Side-chain changes in an antibody Fv modelled against a KOW domain-containing protein

The target was a KOW domain-containing protein from Bdellovibrionota: MIKKKVKSSKKVTTKVTKKKIASKSVKKNFHNYQIENAKTIQDCEEIAIVDAYDEYEQAAGWFTCLEEVFCDCNEVLFMGEVVQFKYFDQGETSVTAVIGKKGKTAKVSLESIESIELIKPSRLQALWHKAYLEYHS

The starting Fv, with each chain numbered sequentially: VH: EVQLVQSGAEVKKPGSSVKVSCKASGYDADNPNIHWVRQAPGQGLEWIGYINTYNGRTKYAQKFQGRVTLTSDKSTSTAYMELSSLRSEDTAVYYCARREPGTYGLDVWGQGTTVTVSS VL: DIQMTQSPSSLSASVGDRVTITCRASEHIDDELSWYQQKPGKVPKLLIYNAKDLQEGVPSRFSGSGSGTDFTLTISSLQPEDVATYYCQHTFHGRRTFGQGTRLEIK

All structures and changes in binding described here were predicted, not measured.

The first mutant, with heavy Asn31Asp, Tyr54Glu and Tyr104Phe, was predicted to grip the target far less firmly than the starting design, our initial template. In the CDR loops, Asn31 (H1) had only grazed the target, Tyr54 (H2) had rested on target Lys86 and Tyr87, and Tyr104 (H3) had lain against Glu117 and Lys120, hydrogen bonding to the Lys120 backbone. No reliable pose emerged. Losing a ring and a hydroxyl while adding acids near an acidic surface may all have mattered.

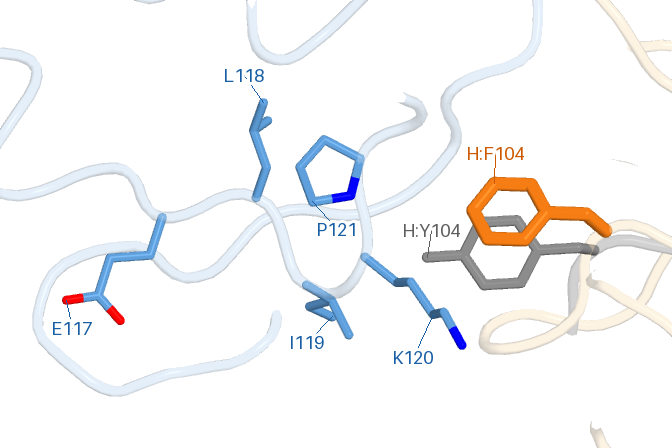
Heavy Tyr104Phe near target Glu117 and Lys120, with the old side chain in gray, the new one in orange and target residues in blue. Each close-up shows one of several predicted models, with close polar atoms joined by dashes; only those that persist from model to model count as bonds in the text.

Heavy Gly102Arg, in H3, was classed by the prediction as strongly affinity-lowering. The glycine had hydrogen bonded through its backbone to target Glu75, and the mutant had no dependable pose. Despite the acids nearby, a long charged side chain may have fitted poorly beside hydrophobic Leu118 and Ile119.

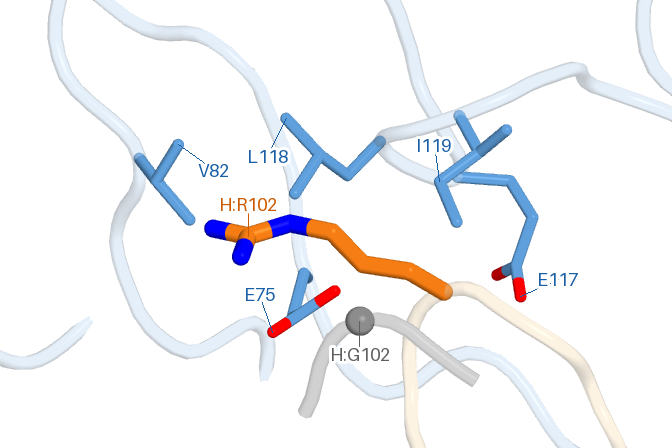
Heavy Gly102Arg laid onto the template's pose, near target Glu75, Leu118 and Ile119.

Next came heavy Asp30Asn, Arg57Lys and Arg99Gln, and the predicted call was sharply reduced binding. Asp30 had been peripheral, but Arg57 in H2 had paired with target Glu68, and Arg99 in H3 had bridged to Glu117 while hydrogen bonding to the Asp72 backbone. The complex could not be placed with confidence. I suspected the lost charge at 99, though it was never tested alone.

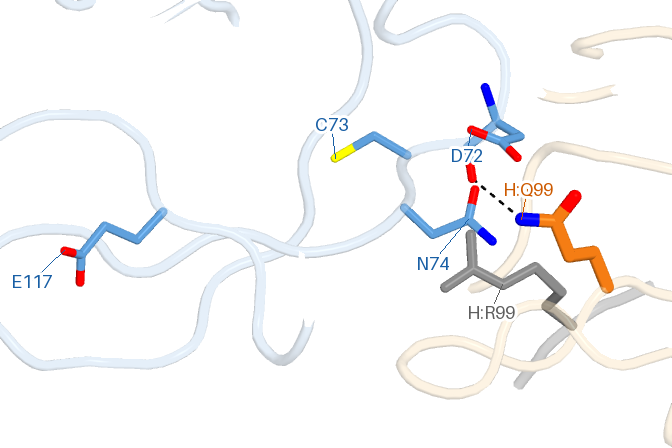
Heavy Arg99Gln with target Asp72, Asn74 and Glu117.

The binder with heavy Asn31Asp, Asn33Ala and Tyr104Arg roughly matched the template in predicted binding. Asp31 stayed marginal. Ala33, in H1, still touched target Asp72 but gave up the asparagine's hydrogen bonds to Cys73 and Asn74. Arg104 kept the bond to the Lys120 backbone and traded packing on Glu117 and Lys120 for contact with Ser122 and a bond to Gln125. Gains and losses may have cancelled, and the template stayed.

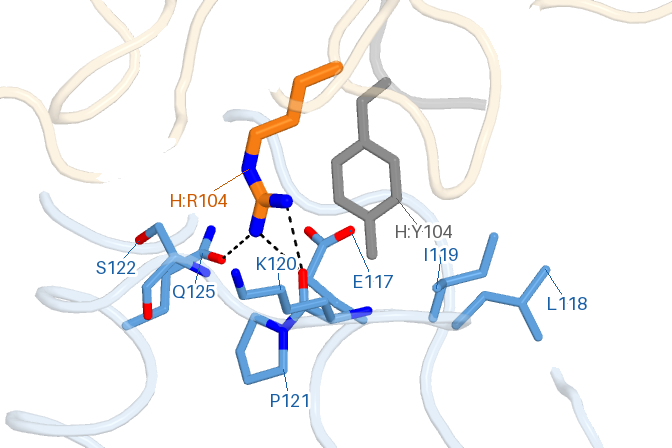
Heavy Tyr104Arg with target Lys120, Ser122 and Gln125.

Built into the template, light Arg96Tyr in L3 left predicted binding about the same. A salt bridge to target Asp72 became a hydrogen bond, while heavy Arg99 lost its bonds to Asp72 and Glu117. A neutral donor apparently sufficed here, but the change was not kept.

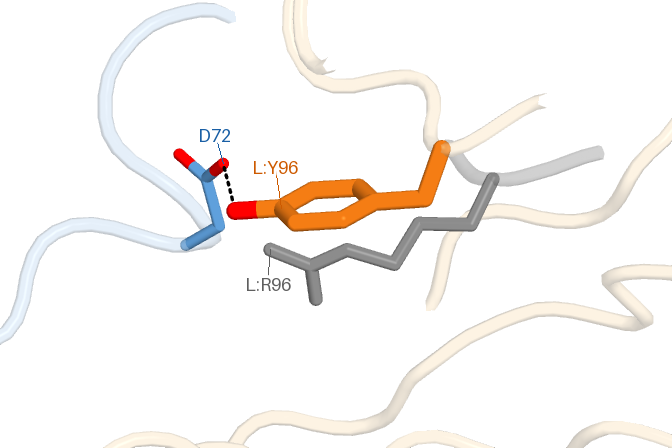
Light Arg96Tyr beside target Asp72.

Heavy Arg57Tyr gave a binder expected to hold the target more firmly than the template. The arginine had formed a salt bridge with target Glu68 and lain along Glu67, bonding to its backbone. The tyrosine packed on both Glu67 and Cys71 and hydrogen bonded to Glu68, which also gained a salt bridge from light Arg95. The ring probably covered this helical surface better while still offering a polar tip, outweighing losses such as the bond from heavy Gly102 to Glu75. This became the template.

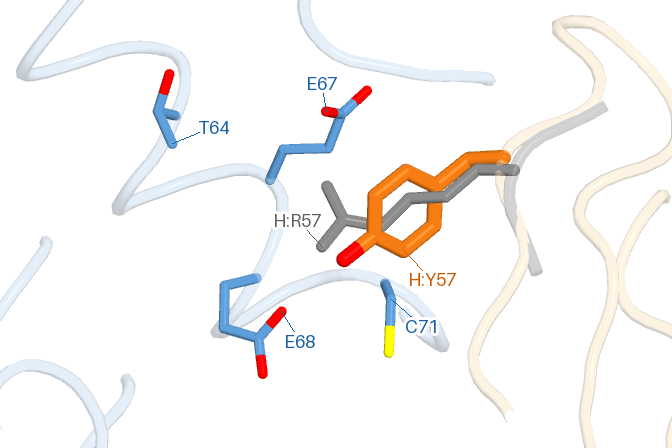
Heavy Arg57Tyr with target Glu67, Glu68 and Cys71.

The mutant combining heavy Pro32Arg and Gly102Leu with light His93Asn was predicted to be affinity-enhancing. Pro32 and Gly102 had scarcely reached the target. Now Arg32 packed on target Asn74 and paired with Glu75, and Leu102 settled on Leu118 and Ile119, a natural match for a hydrophobic side chain. In L3, Asn93 kept the histidine's packing on Glu36 and Leu124, exchanging a bond to the Glu36 backbone for bonds to the Glu36 and Glu68 side chains. The pose shifted, rearranging hydrogen bonds around the target's Cys71 to Asn74 loop. No single change could take the credit, and all three entered the template.

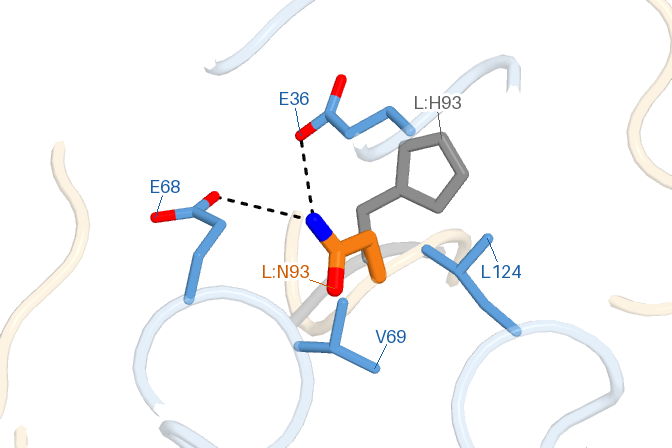
Light His93Asn with target Glu36, Glu68 and Leu124.

For heavy Asn33Ala with Asn55Ser, the predicted call was a large drop in binding. Asn33 had bonded to target Asn74 and the Asp72 backbone, and Asn55, in H2, to the Lys86 backbone. No convincing pose remained, plausibly because alanine cannot make those bonds and serine has a shorter reach.

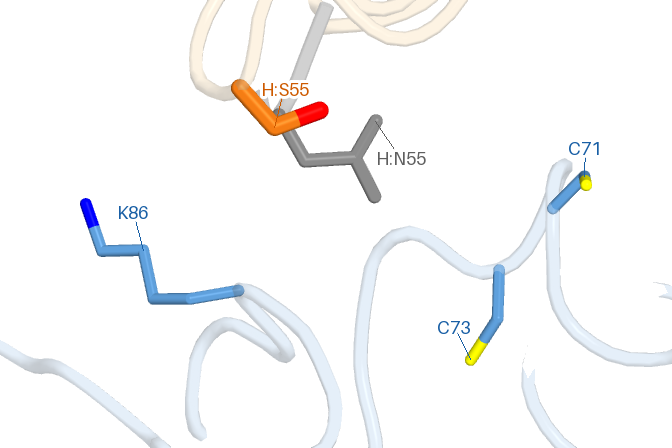
Heavy Asn55Ser laid onto the template's pose, near target Cys71, Cys73 and Lys86.

The binder carrying heavy Asn33Ala and Asn55Ser together with light Gly94Leu underperformed the template in the prediction. Ala33 retained only its packing on target Asp72, and Ser55 lost the Lys86 bond and merely brushed Glu67. In L3, where glycine had hardly touched anything, Leu94 packed on Glu68, Val69 and Leu124. That contact may have helped sustain a shifted pose, but heavy Arg32 lost its salt bridge to Glu75.

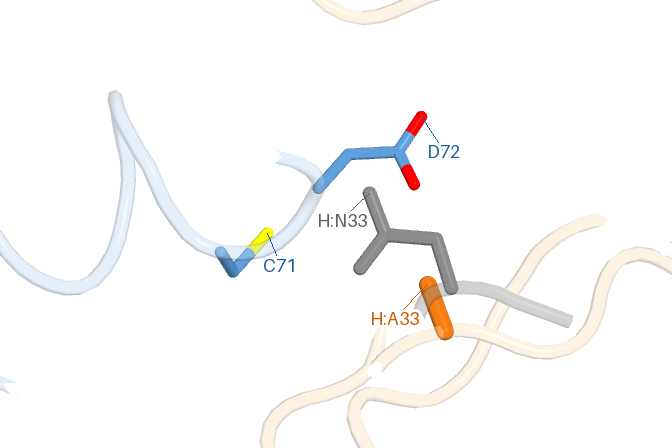
Heavy Asn33Ala near target Cys71 and Asp72, with the old binder laid onto the new pose.

Introduced together, heavy Tyr54Arg and Tyr57His loosened modelled binding. Tyr54 had by now been packing on target Asn74 and Gln84; arginine bonded to the Asn74 backbone and lay against Gln84 and Lys86. His57 kept the tyrosine's hydrogen bond to Glu67 and its contact with Cys71 but no longer packed on Glu67, and light Asn93 lost its bond to Glu68. Either the smaller ring or a positive charge beside Lys86 could have been responsible.

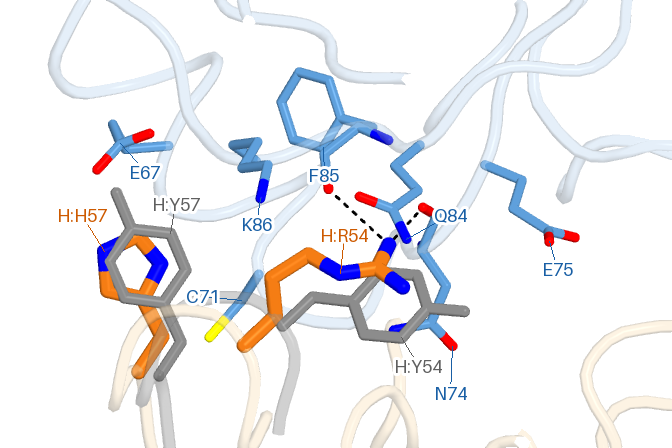
Heavy Tyr54Arg and Tyr57His with target Glu67, Cys71, Asn74, Gln84 and Lys86.

Heavy Tyr54Gln with light Arg95His yielded a weaker predicted grip than the template's. Gln54 only skimmed target Asn74 and Gln84, where the ring had packed. His95, in L3, reduced a salt bridge with Glu36 to a hydrogen bond, and the bonds from heavy Lys59 and light Asn93 to Glu68 disappeared. Every replacement of Tyr54 had now accompanied a loss, suggesting that its ring was useful, although other changes always came with it.

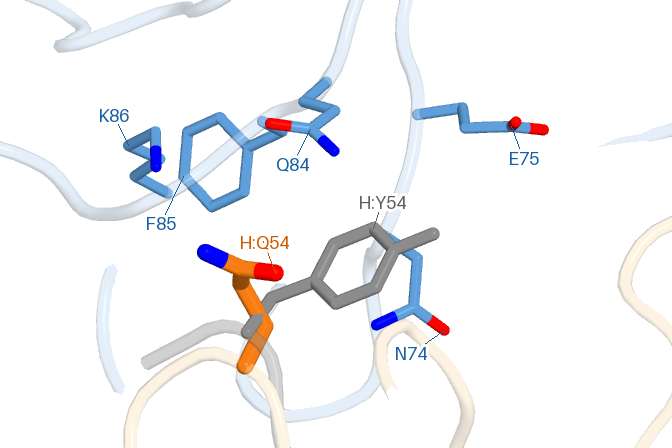
Heavy Tyr54Gln near target Asn74, Gln84 and Lys86.

Light Gly94Leu alone was computed to be strongly affinity-lowering. The leucine reached target Val69 and Leu124, which glycine had not, but the pose moved. Heavy Asn52 lost its bonds to Cys73 and Asn74, and heavy Arg32 its bridge to Glu75. The added bulk seemed to buy local packing at the expense of the heavy chain's hold. Why it was less damaging alongside heavy Ala33 and Ser55 was unclear.

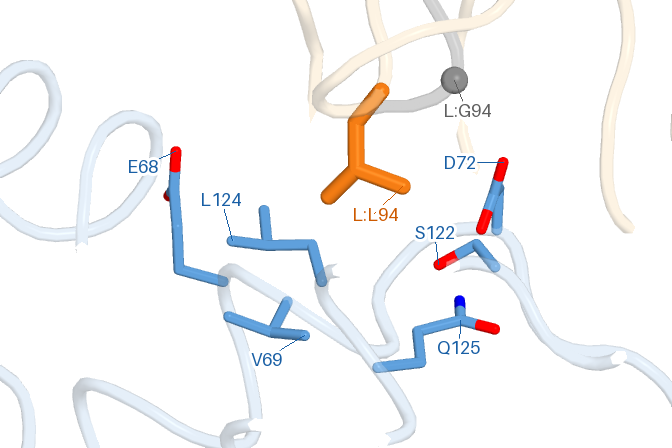
Light Gly94Leu with target Glu68, Val69 and Leu124.

With heavy Asn33Ala on its own, the predicted call was greatly reduced binding. Alanine could not supply the amide's bonds to target Asn74 and the Asp72 backbone, and no trustworthy pose was found. This template evidently depended on Asn33. The dependence varied with context, since the starting design had tolerated alanine in the company of heavy Asp31 and Arg104.

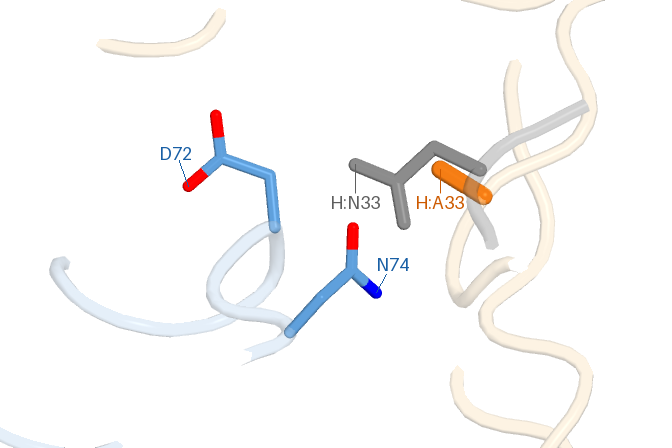
Heavy Asn33Ala laid onto the template's pose, beside target Asp72 and Asn74.

The binder with heavy Asn33Glu and Asn55Glu fell far short of the template in predicted binding. Both asparagines had bonded to target backbone, at Asp72 and Lys86 respectively, and the mutant had no settled pose. Glutamate is longer and cannot donate to a carbonyl, and at 33 it would probably also be repelled by Asp72.

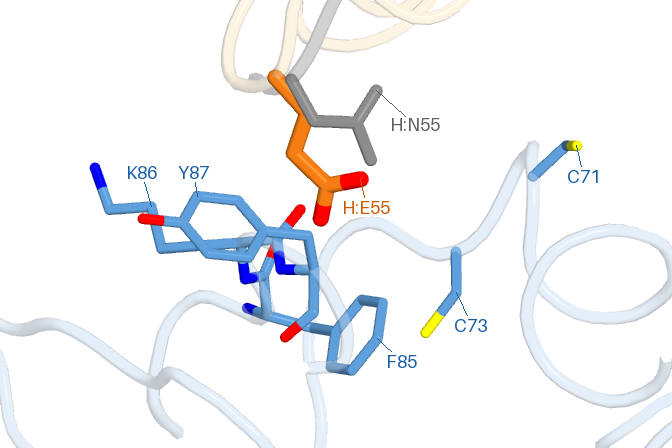
Heavy Asn55Glu laid onto the template's pose, near target Phe85, Lys86 and Tyr87.

Placed in the template, heavy Asn33Tyr, Asn52Ile and Asn55Asp greatly loosened predicted binding. Besides the bonds from Asn33 and Asn55, this put at stake those of Asn52 in H2, which had held target Asn74 and the backbone of Cys71 and Cys73. Again no pose could be trusted. A bulky ring, a branched hydrocarbon and an acid were presumably poor substitutes for small amides fitted against the target's main chain.

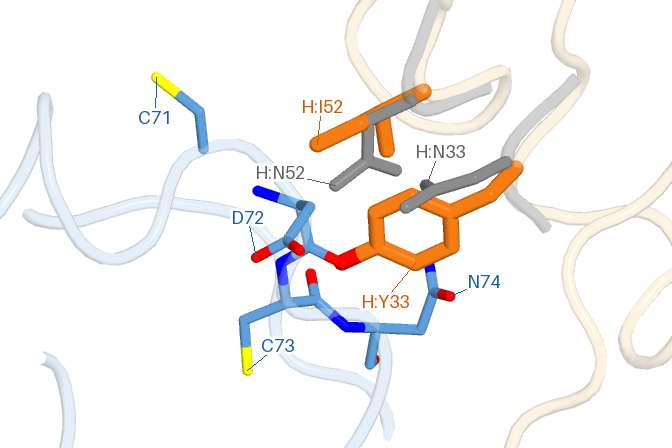
Heavy Asn33Tyr and Asn52Ile laid onto the template's pose, beside target Cys71 through Asn74.

Heavy Asn31Leu with Tyr104Arg produced a binder predicted to grip more firmly than the template. Position 31 made no lasting contact before or after. Tyr104 had packed on target Lys120 and bonded to its backbone and that of Ser122; Arg104 kept the Lys120 bond and packed on Ser122. Salt bridges from light Asp31 to Lys120 and light Arg95 to Glu36 were lost, so the contacts did not readily explain the gain. Both changes were carried into the template.

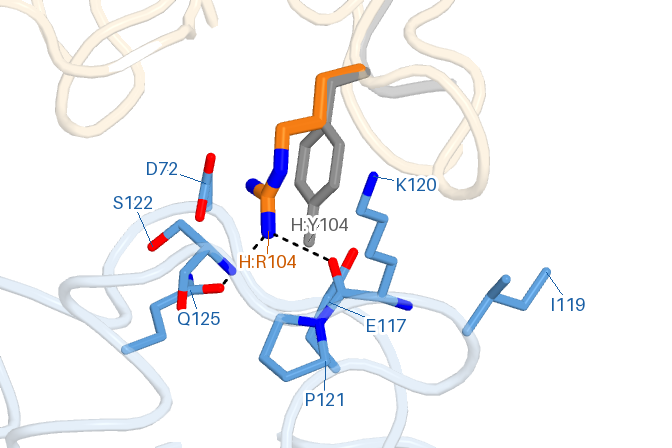
Heavy Tyr104Arg with target Glu117, Lys120 and Ser122.

The mutant with heavy Thr103Val and light Arg95Lys was predicted to be affinity-lowering. Neither position touched the target consistently, before or after. Light Asp31 regained its bridge to target Lys120, while heavy Arg99 lost a hydrogen bond to Asn74. Any effect was probably indirect, perhaps through the shape of H3.

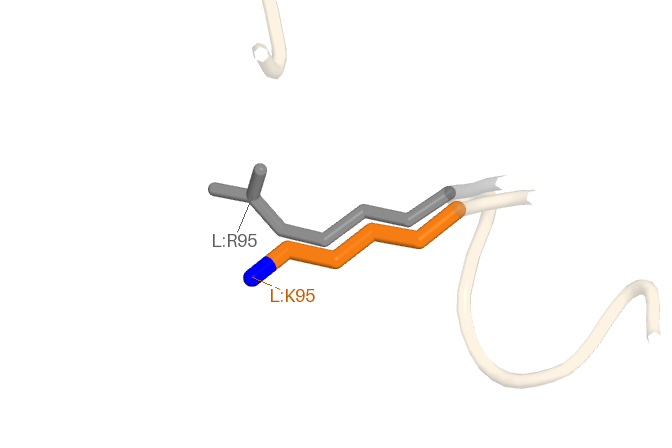
Light Arg95Lys, with no target residue close enough to be drawn.

The best design thus carried heavy Asn31Leu, Pro32Arg, Arg57Tyr, Gly102Leu and Tyr104Arg with light His93Asn. It had a confidently modelled interface and was predicted to bind far better than the starting Fv.

Its sequence was: VH: EVQLVQSGAEVKKPGSSVKVSCKASGYDADLRNIHWVRQAPGQGLEWIGYINTYNGYTKYAQKFQGRVTLTSDKSTSTAYMELSSLRSEDTAVYYCARREPLTRGLDVWGQGTTVTVSS VL: DIQMTQSPSSLSASVGDRVTITCRASEHIDDELSWYQQKPGKVPKLLIYNAKDLQEGVPSRFSGSGSGTDFTLTISSLQPEDVATYYCQHTFNGRRTFGQGTRLEIK

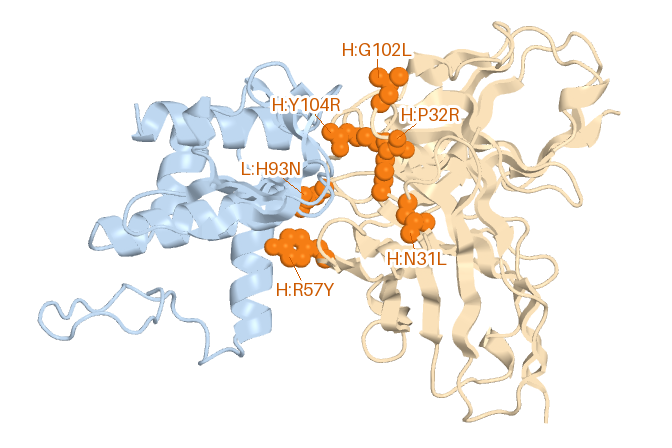
The final complex, with the target in pale blue, the binder in pale orange and side chains that differ from the start as orange spheres.

Overall, the predictions favored a binder anchored on the target's Cys71 to Asn74 loop by small amides at heavy 33 and 52, with Asn55 holding the Lys86 backbone and heavy Arg99 bridging Asp72 and Glu117. Around that core they preferred tyrosine at heavy 57, over Glu67 and Cys71, which was the only gain traced to a single change. With less direct evidence, they favored tyrosine at heavy 54, leucine at heavy 102 against Ile119, arginine at heavy 104 along Lys120 and Ser122, and a neutral hydrogen-bonding side chain at light 93 between Glu36 and Glu68. Complementary charges completed the final model, with heavy Lys59 on target Glu68, light Asp30 on Arg123 and light Asp53 on Lys120.

The predictions disfavored trimming heavy Asn33 in the shifted pose, combinations that put acids or bulk in place of the anchoring asparagines, arginine at heavy 102 and leucine at light 94. An added contact was of little use when it came at the cost of the hydrogen bonds to the target's central loop.